# Fitting a minibinder to Lon protease

This site on Lon protease posed a mixed chemical problem: hydrophobic strands and a helix lay beside exposed backbone groups and acidic loops. A binder had to cover the greasy surface while satisfying the polar atoms around it.

Target sequence: MSVVTTARLPLFPLNTVLFPGLVLPLNVFEERYRAMMRELLKSDEDEPRRFVVVAIRDGRETAVTGTGMPDPVASAPPAERAPAEGFGPDPIQTFHRVGCIADAATIHERPDGSFEVLATGTTRVRLLSIDASGPYLSAEVEEVTEEPPAEDEADEAGALAEGVLRAFRAYQKRLAGATERSLATGSELPDDPSVVSYLVAAATVLDVPTKQRLLQAPDTATRLREELTLLRRETAVIRHLPSLPAPDLTRAPTHPN

Starting binder, 80 residues: GGLTVKEYLEALLKIMKRNKMDPDSAYFVVIQIIDNFVFPIVEDEEEFKRLEEFMKEILENKKGSKEELYEEIKKFAESL

Computed backbone of the complex, before any changes:
């Protein structure tokens, strides 16, 4: 019987899905999450500063989009949002059970006491339990392992990744053709099927439940198959409704100082 | 306000240093940070062109090691 690796980490519920390999920018205003950031800052800069991101089941917000990257996510709640309190005695039923570990590369405190955080998704995890006894939620988690495909260069996943990348490039070109900012670099996308699968999941305009289903996919080929279907559907929608605006790209404002 | 171009590049270096990455993943993280966070805040035309040239060079040099990519980014950040 293999050893099951579990860890206890701070829990950061969001109205978006974090994927492995993807960058997560955060603006942290709420006191409980500021307390979390102060605790993470106690670790040596050379050591990982980790927390777990989970999507909230009742989230209505559309996942942000871009060239594979989410826009910064503000921690300040909407007026009606109280994820730590409104969830009752069993918060785990409020969150999706599969999330992603984030490693905070920078945690910068602003003069007003808020934090600007830049983190990267690393490993998928499953929530085992939630602890609400401290100043912020903590969770016991275990890593979600994928069954490896047939070894070297699983042919199915590789072929799917190539098809998905072609569909994704076509999808992005139609979005860019409707917006001002074309891709500055544009040309090289990853070759690794697993990396492609997470990139496309993050960068396609999809609602949170759909992104969560992609995160939870049992293996790379399954995720890629669903993504190909979704990309064909999303591209068809854009073609039939050319007057629809491009997805909201609410990344950094372009205001000069 | 927000982070400067140099500060974003330094964050990128931390991400690359602290995480296990194959070269493909490392190049993807570099593209993510620069394309989505750095380019949008560059207002100076000459700096924008330098950044474009830098990105072209690292993408054309194909997949070098993560260590080689790290040093190229560090050198570029120090030139700012």
């Amino acid at each position: 019987m293999s050893v099951v690796t579990t860890a206890r980490l701070p829990l950061f519920p969001l109205n978006t899905v974090l994927f492995p390999g993807l960058v997560l920018p955060l603006n942290v205003f709420e006191e409980r999450y500021r307390a979390m950031m102060r605790e993470l800052l106690k670790s040596d800069e050379d050591e990982p500063r980790r927390f777990v991101v989970v999507a909230i089941r009742d989230g209505r917000e559309t996942a942000v989009t871009g060239t594979g990257m989410p826009d910064p996510v503000a921690s300040a709640p909407p007026a009606e949002r109280a994820p730590a309190e409104g969830f009752g005695p069993d918060p785990i039923q409020t969150f999706h059970r599969v999330g992603c570990i984030a490693d905070a590369a920078t945690i910068h405190e602003r003069p007003d006491g808020s934090f600007e955080v830049l983190a990267t998704g690393t490993t998928r995890v499953r929530l085992l339990s939630i602890d609400a006894s401290g100043p912020y939620l903590s969770a016991e988690v275990e890593e979600v392992t994928e069954e490896p495909p047939a070894e070297d260069e699983a042919d199915e996943a590789g072929a799917l990744a190539e098809g998905v990348l072609r569909a994704f490039r076509a999808y992005q070109k139609r979005l860019a053709g409707a917006t001002e900012r074309s891709l500055a670099t544009g040309s090289e996308l990853p070759d690794d099927p697993s990396v492609v699968s997470y990139l496309v999941a993050a960068a396609t305009v999809l609602d949170v439940p759909t992104k969560q289903r992609l995160l939870q996919a049992p293996d790379t080929a399954t995720r890629l198959r669903e993504e190909l279907t979704l990309l064909r559907r999303e591209t068809a929608v854009i073609r039939h409704l050319p007057s629809l605006p491009a997805p909201d790209l609410t990344r950094a404002p372009t205001h000069p100082n | 306000g927000g982070l400067t171009v140099k500060e974003y590049l330094e964050a990128l270096l931390k991400i690359m240093k602290r995480n296990k990455m194959d070269p493909d993943s490392a190049y993807f993280v570099v593209i993510q940070i620069i394309d989505n966070f750095v380019f949008p805040i560059v207002e100076d035309e000459e700096e924008f062109k330098r950044l474009e040239e830098f990105m072209k060079e690292i993408l054309e040099n194909k997949k070098g090691s993560k260590e080689e990519l790290y040093e190229e980014i560090k050198k570029f950040a120090e030139s700012l």

All structures and effects on binding here were computational predictions, and none was measured. A script chose the edits, and each mutant was built on and compared with the best design so far, called the incumbent.

## 1. I33W/F37S/F39L/I41V

All four edits fell in binder helix 2. Ile33 rested on target Val23, Phe37 covered target Val23 and Pro25, Phe39 grazed target Thr185, and Ile41 had no steady partner. The predicted outcome for binding was a decline. The mutant could not be placed reliably. Crowding by tryptophan or loss of the phenyl ring at 37 may have mattered, but no edit was isolated.

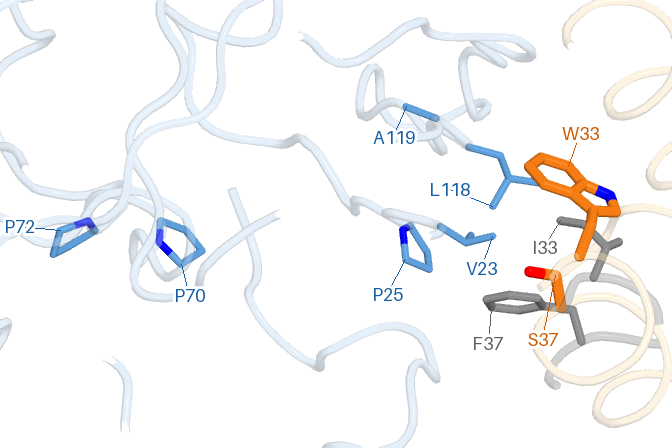
I33W and F37S near target Val23, Pro25 and Leu118, with old side chains gray, new ones orange and target residues blue. In every panel, a dashed line is a polar contact in that particular model; the discussion ignores those that don't recur across predictions.

## 2. D35R

Binder Asp35, in helix 2, only brushed the target loop from Leu183 to Thr185. Grafting D35R onto the incumbent improved its predicted grip, and the edit was kept. Arg35 formed a salt bridge with target Glu188, while binder Gly2 and Lys62 gained hydrogen bonds. A long, positive side chain probably suited this acidic neighbor better than a short, negative one.

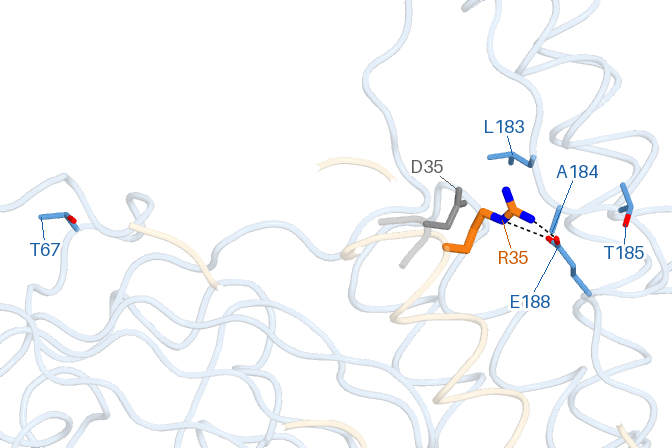
D35R beside target Leu183, Ala184, Thr185 and Glu188.

## 3. V29H

Binder Val29, in helix 2, lightly touched target Gly21 and Thr120. The V29H substitution sharply reduced predicted affinity. No dependable binding arrangement emerged, suggesting that the space was too tight or too dry for a polar ring.

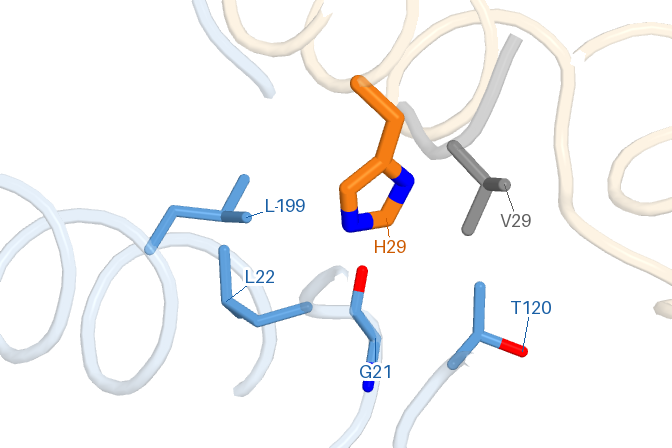
V29H near target Gly21, Leu22 and Thr120.

## 4. Q32V

Binder Gln32, in helix 2, lay against target Leu22 and Val23 and hydrogen-bonded to the backbone of target Gly21 and Val23. With Q32V, the computed outcome was a steep decline. The binder's position became uncertain. Valine lacks a side-chain amide, so it probably left the target strand's polar groups unsatisfied.

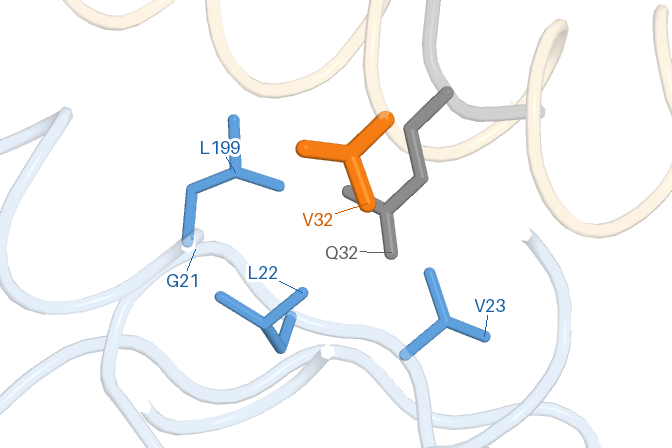
Q32V at target Gly21, Leu22 and Val23.

## 5. A11M

Binder Ala11, in helix 1, skimmed target Ala105, Thr106 and Leu118. Grafting on A11M greatly loosened the modelled grip. No credible complex resulted. Alanine's small size may have been what let the helix sit close to the strands.

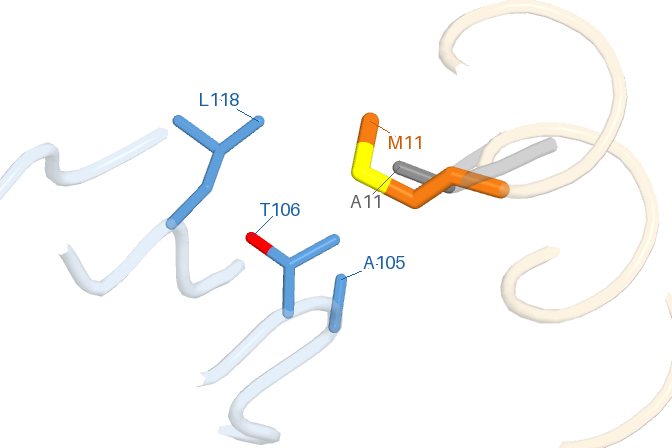
A11M facing target Ala105, Thr106 and Leu118.

## 6. R18K

Binder Arg18, in helix 1, paired with target Asp103 and hydrogen-bonded to the backbone of target Glu45 and Ala104, despite the nearby positive charge of target Arg49. The R18K substitution strongly reduced predicted affinity. The mutant found no settled placement. Lysine preserved the charge, so the likely loss was arginine's broad guanidinium group, which can engage several acceptors at once.

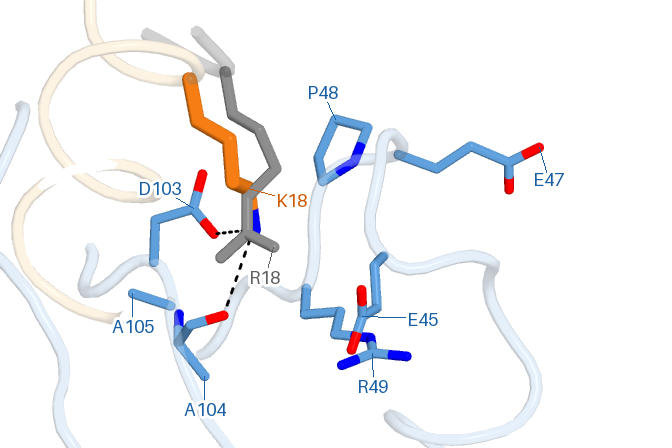
R18K among target Glu45, Arg49, Asp103 and Ala104.

## 7. K14R

Binder Lys14, in helix 1, made a salt bridge with target Glu45. For K14R, the predicted outcome was an improvement, and the edit was carried forward. Arg14 hydrogen-bonded to target Thr106 and the backbone of target Ala105, while binder Arg18 reached the backbone of target Glu47. Arginine's extra donors plausibly suited the strand edge.

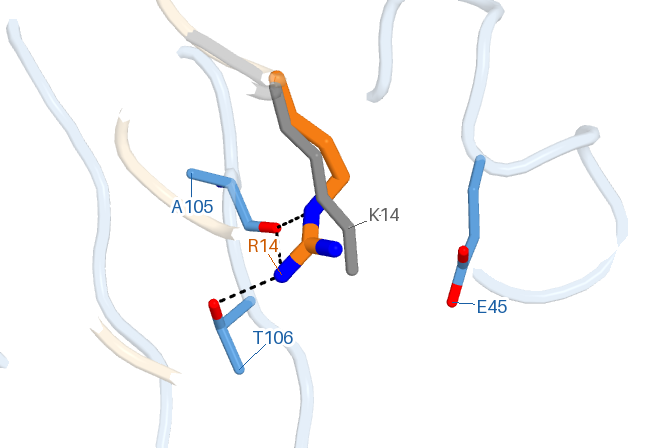
K14R near target Glu45, Ala105 and Thr106.

## 8. F28L

Binder Phe28, in helix 2, contacted target Leu22, Pro190, Val195 and Leu199. Grafting on F28L tightened the predicted grip, making this mutant the incumbent. Leu28 retained only target Leu199, binder Ile33 gained target Leu118, and binder Arg14 lost its bond to target Thr106. The contacts did not readily explain the gain, though a smaller residue may have let the helix settle better.

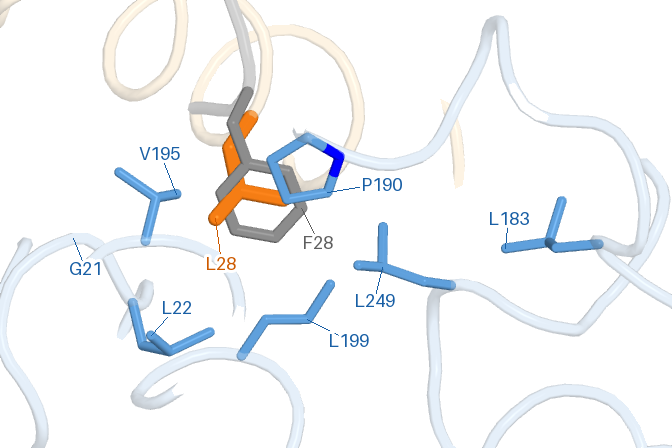
F28L near target Leu22, Pro190, Val195 and Leu199.

## 9. K17R

Binder Lys17, in helix 1, formed a salt bridge with target Asp46. The K17R substitution was neutral for predicted affinity and was not kept. Arg17 made the same bridge, so either positive group apparently served.

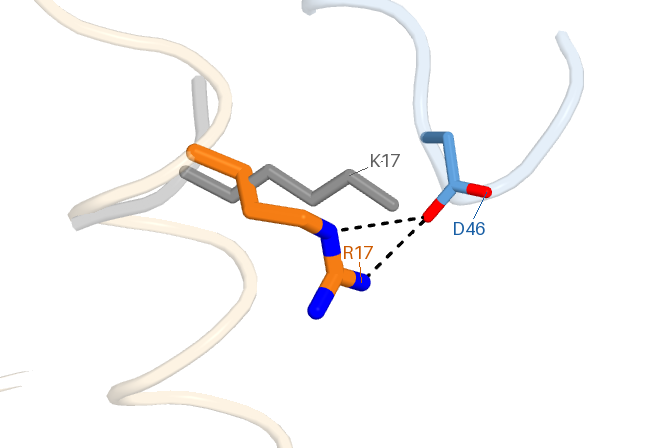
K17R beside target Asp46.

## 10. F37L

Binder Phe37 now spanned target Val23, Pro25 and Leu118. With F37L, the computed outcome was essentially no change, and the incumbent stayed. Leu37 held only target Leu118. Binder Arg14 regained target Thr106, while binder Lys17 lost target Asp46. An aromatic ring seemed dispensable when the replacement was still hydrophobic.

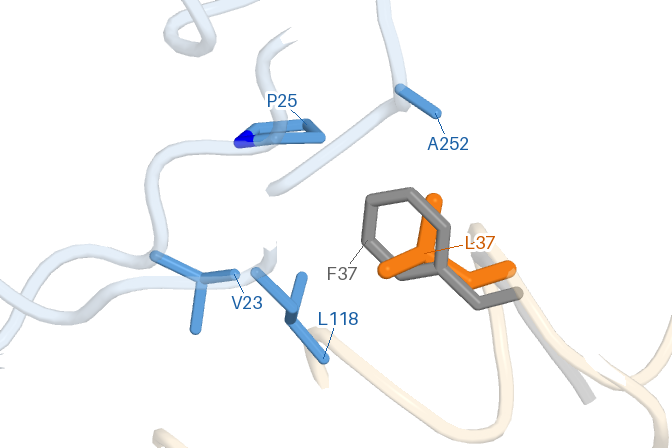
F37L near target Val23, Pro25 and Leu118.

## 11. M21F

Binder Met21, in the loop after helix 1, had no lasting target contact. Grafting on M21F left the modelled grip about the same, and the mutant was set aside. Phe21 lay on target Thr120 and Thr122, and binder Val29 also met target Thr120. These partly polar threonines perhaps offered little reward for being covered.

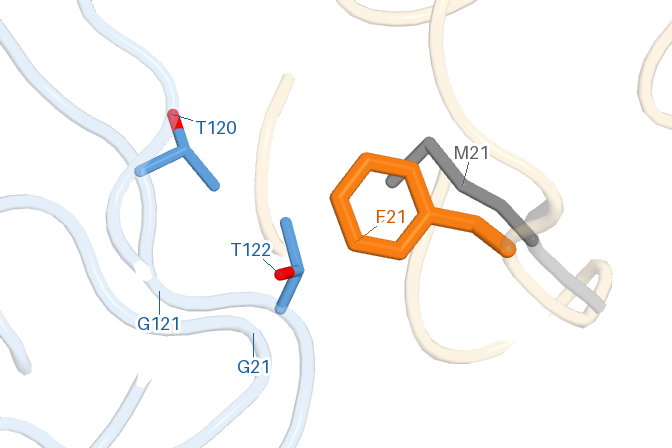
M21F beside target Thr120, Gly121 and Thr122.

## 12. Y8H/L28Q/I33S/V42I

Binder Tyr8, in helix 1, leaned on target Leu118, Leu28 on target Leu199, and Ile33 on target Val23 and Leu118. Binder loop residue Val42 had no stable partner. Together, the substitutions greatly reduced predicted affinity. His8 and Ser33 made only faint contact, although Gln28 touched target Pro190, Val195 and Leu199. Binder Gln32 lost its bonds to the target backbone, and binder Lys17 its salt bridge. Making the hydrophobic face polar was the likely cause, with individual shares unknown.

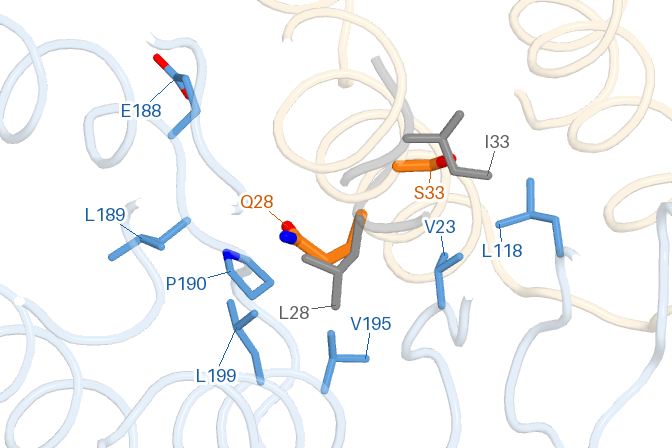
L28Q and I33S near target Val23, Leu118, Pro190, Val195 and Leu199.

## 13. R18K/N36A/V42S/E45Q

Binder Arg18 bridged to target Asp103 and bonded to the backbone of target Glu45, Glu47 and Ala104. Binder Asn36 grazed target Asp248, while binder Val42 and Glu45 had no regular partners. The predicted outcome was a large decline. The binder shifted, and Lys18 kept the salt bridge but none of the backbone bonds. Despite gains at binder Arg14 and Lys62, contacts at binder Leu3, Asn19 and Asp24 were lost. R18K, damaging alone in mutant 6, was the leading suspect.

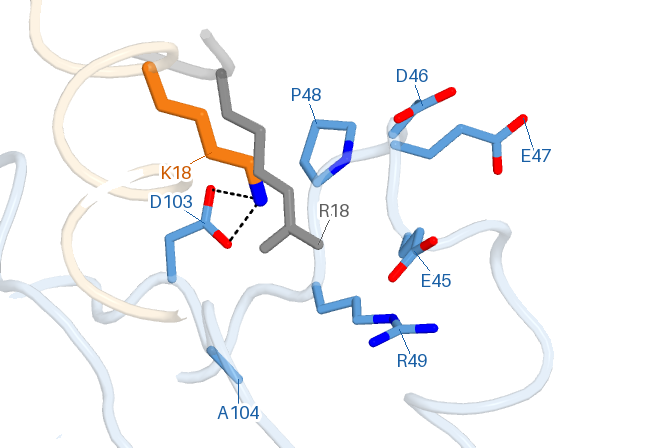
R18K near target Glu45, Glu47, Asp103 and Ala104.

## 14. A11L/R14E/D24E/F39Y

Binder Ala11 skimmed target Ala105 and Thr106, and Arg14 engaged target Glu45 and Ala105. Binder Asp24, in helix 2, bonded to the backbone of target Asp191 and Asp192, while binder Phe39 had no steady contact. Grafting on these edits severely loosened the predicted grip. No trustworthy placement remained. Bulk at 11, recalling mutant 5, and a negative charge facing target Glu45 were plausible but inseparable causes.

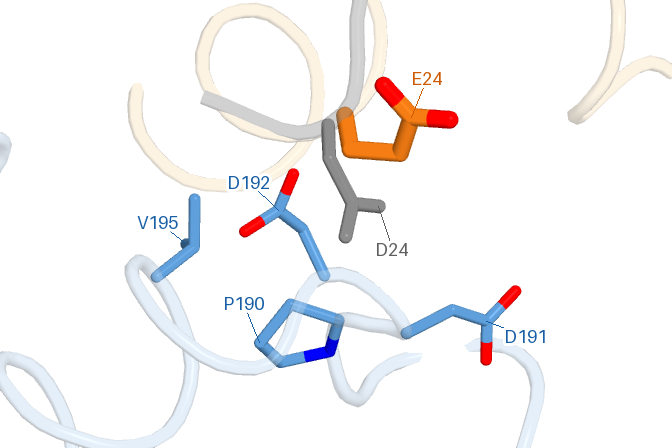
D24E, with the mutant overlaid on the earlier design's pose, near target Pro190, Asp191 and Asp192.

## 15. K56Q

Binder Lys56, in helix 3, made no consistent target contact. The K56Q substitution was neutral for predicted affinity and was not retained. Gln56 was equally unengaged, presumably lying too far from the interface to matter.

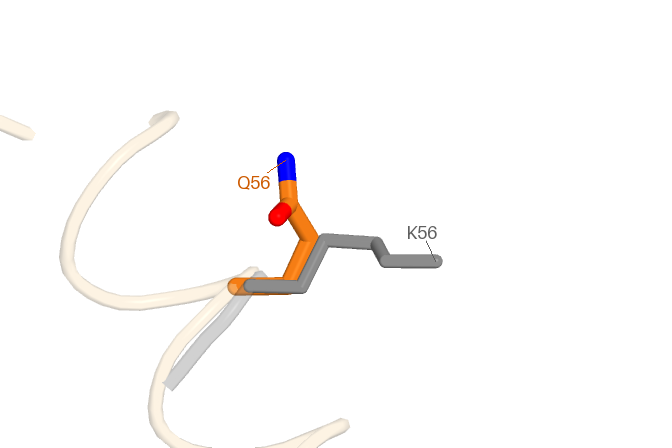
K56Q, with no target residue close enough to be drawn.

## 16. L3I/M21F/D24Q/S25Q

Binder Leu3, in the first loop, touched target Thr106 and His108, Met21 had no steady partner, and Ser25 brushed target Val195. Binder Asp24 held the backbone of target Asp191 and Asp192 but sat close to the former's like charge. The predicted outcome was an improvement, and all four edits were kept.

Ile3 preserved its predecessor's contacts, Phe21 met target Thr122, and Gln25 made only light contact. Gln24 kept the backbone bonds and added a hydrogen bond to target Asp191. Elsewhere, binder Ala11, Asn19 and Tyr27 gained contacts, while Arg14, Ile15 and Lys17 each lost ground. Relief of charge repulsion at 24 was a plausible explanation, but that edit was never tested alone.

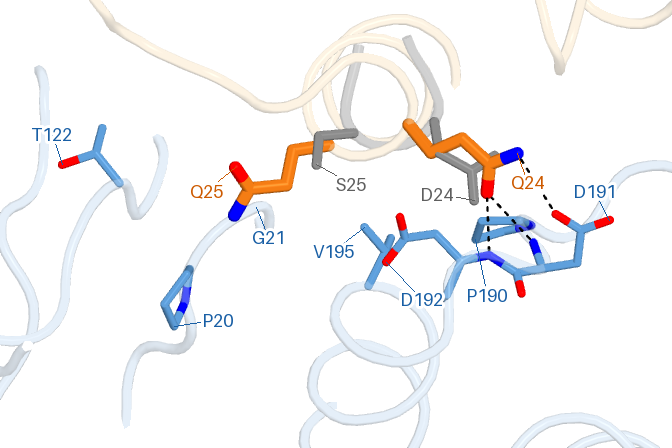
D24Q and S25Q near target Gly21, Thr122, Pro190, Asp191 and Asp192.

## The resulting design

Mutant 16 was the best overall, carrying L3I/K14R/M21F/D24Q/S25Q/F28L/D35R. Its interface was confidently modelled, and it was predicted to bind far better than the starting design.

Final binder: GGITVKEYLEALLRIMKRNKFDPQQAYLVVIQIIRNFVFPIVEDEEEFKRLEEFMKEILENKKGSKEELYEEIKKFAESL

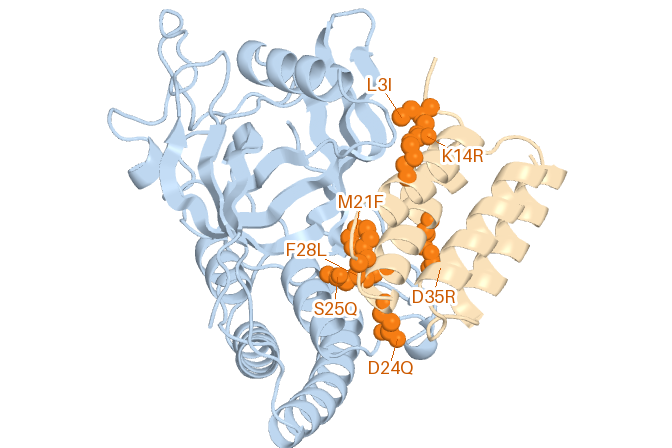
The final complex, with the target pale blue, the binder pale orange and side chains that differ from the start as orange spheres.

## What this target wants from a binder

The predictions favored side chains that satisfied exposed target backbone, above all binder Gln32 at target Gly21 and Val23, and binder Arg18 around target Asp103 and Ala104. They also favored arginine at binder positions 14 and 35, near target Glu45 and Glu188. A neutral amide at binder position 24 appeared to suit the acidic loop, on less direct evidence.

Across the hydrophobic surface, the favored binder set Tyr8, Leu28, Ile33 and a nonpolar residue at 37 against target Leu22, Val23, Leu118 and Leu199, with leucine preferred to phenylalanine at 28. The predictions argued against enlarging binder Ala11 or Val29, swapping Arg18 for lysine, and removing the amide of Gln32. Less certainly, they discouraged making the hydrophobic face polar or pointing acids at the target's acidic loops.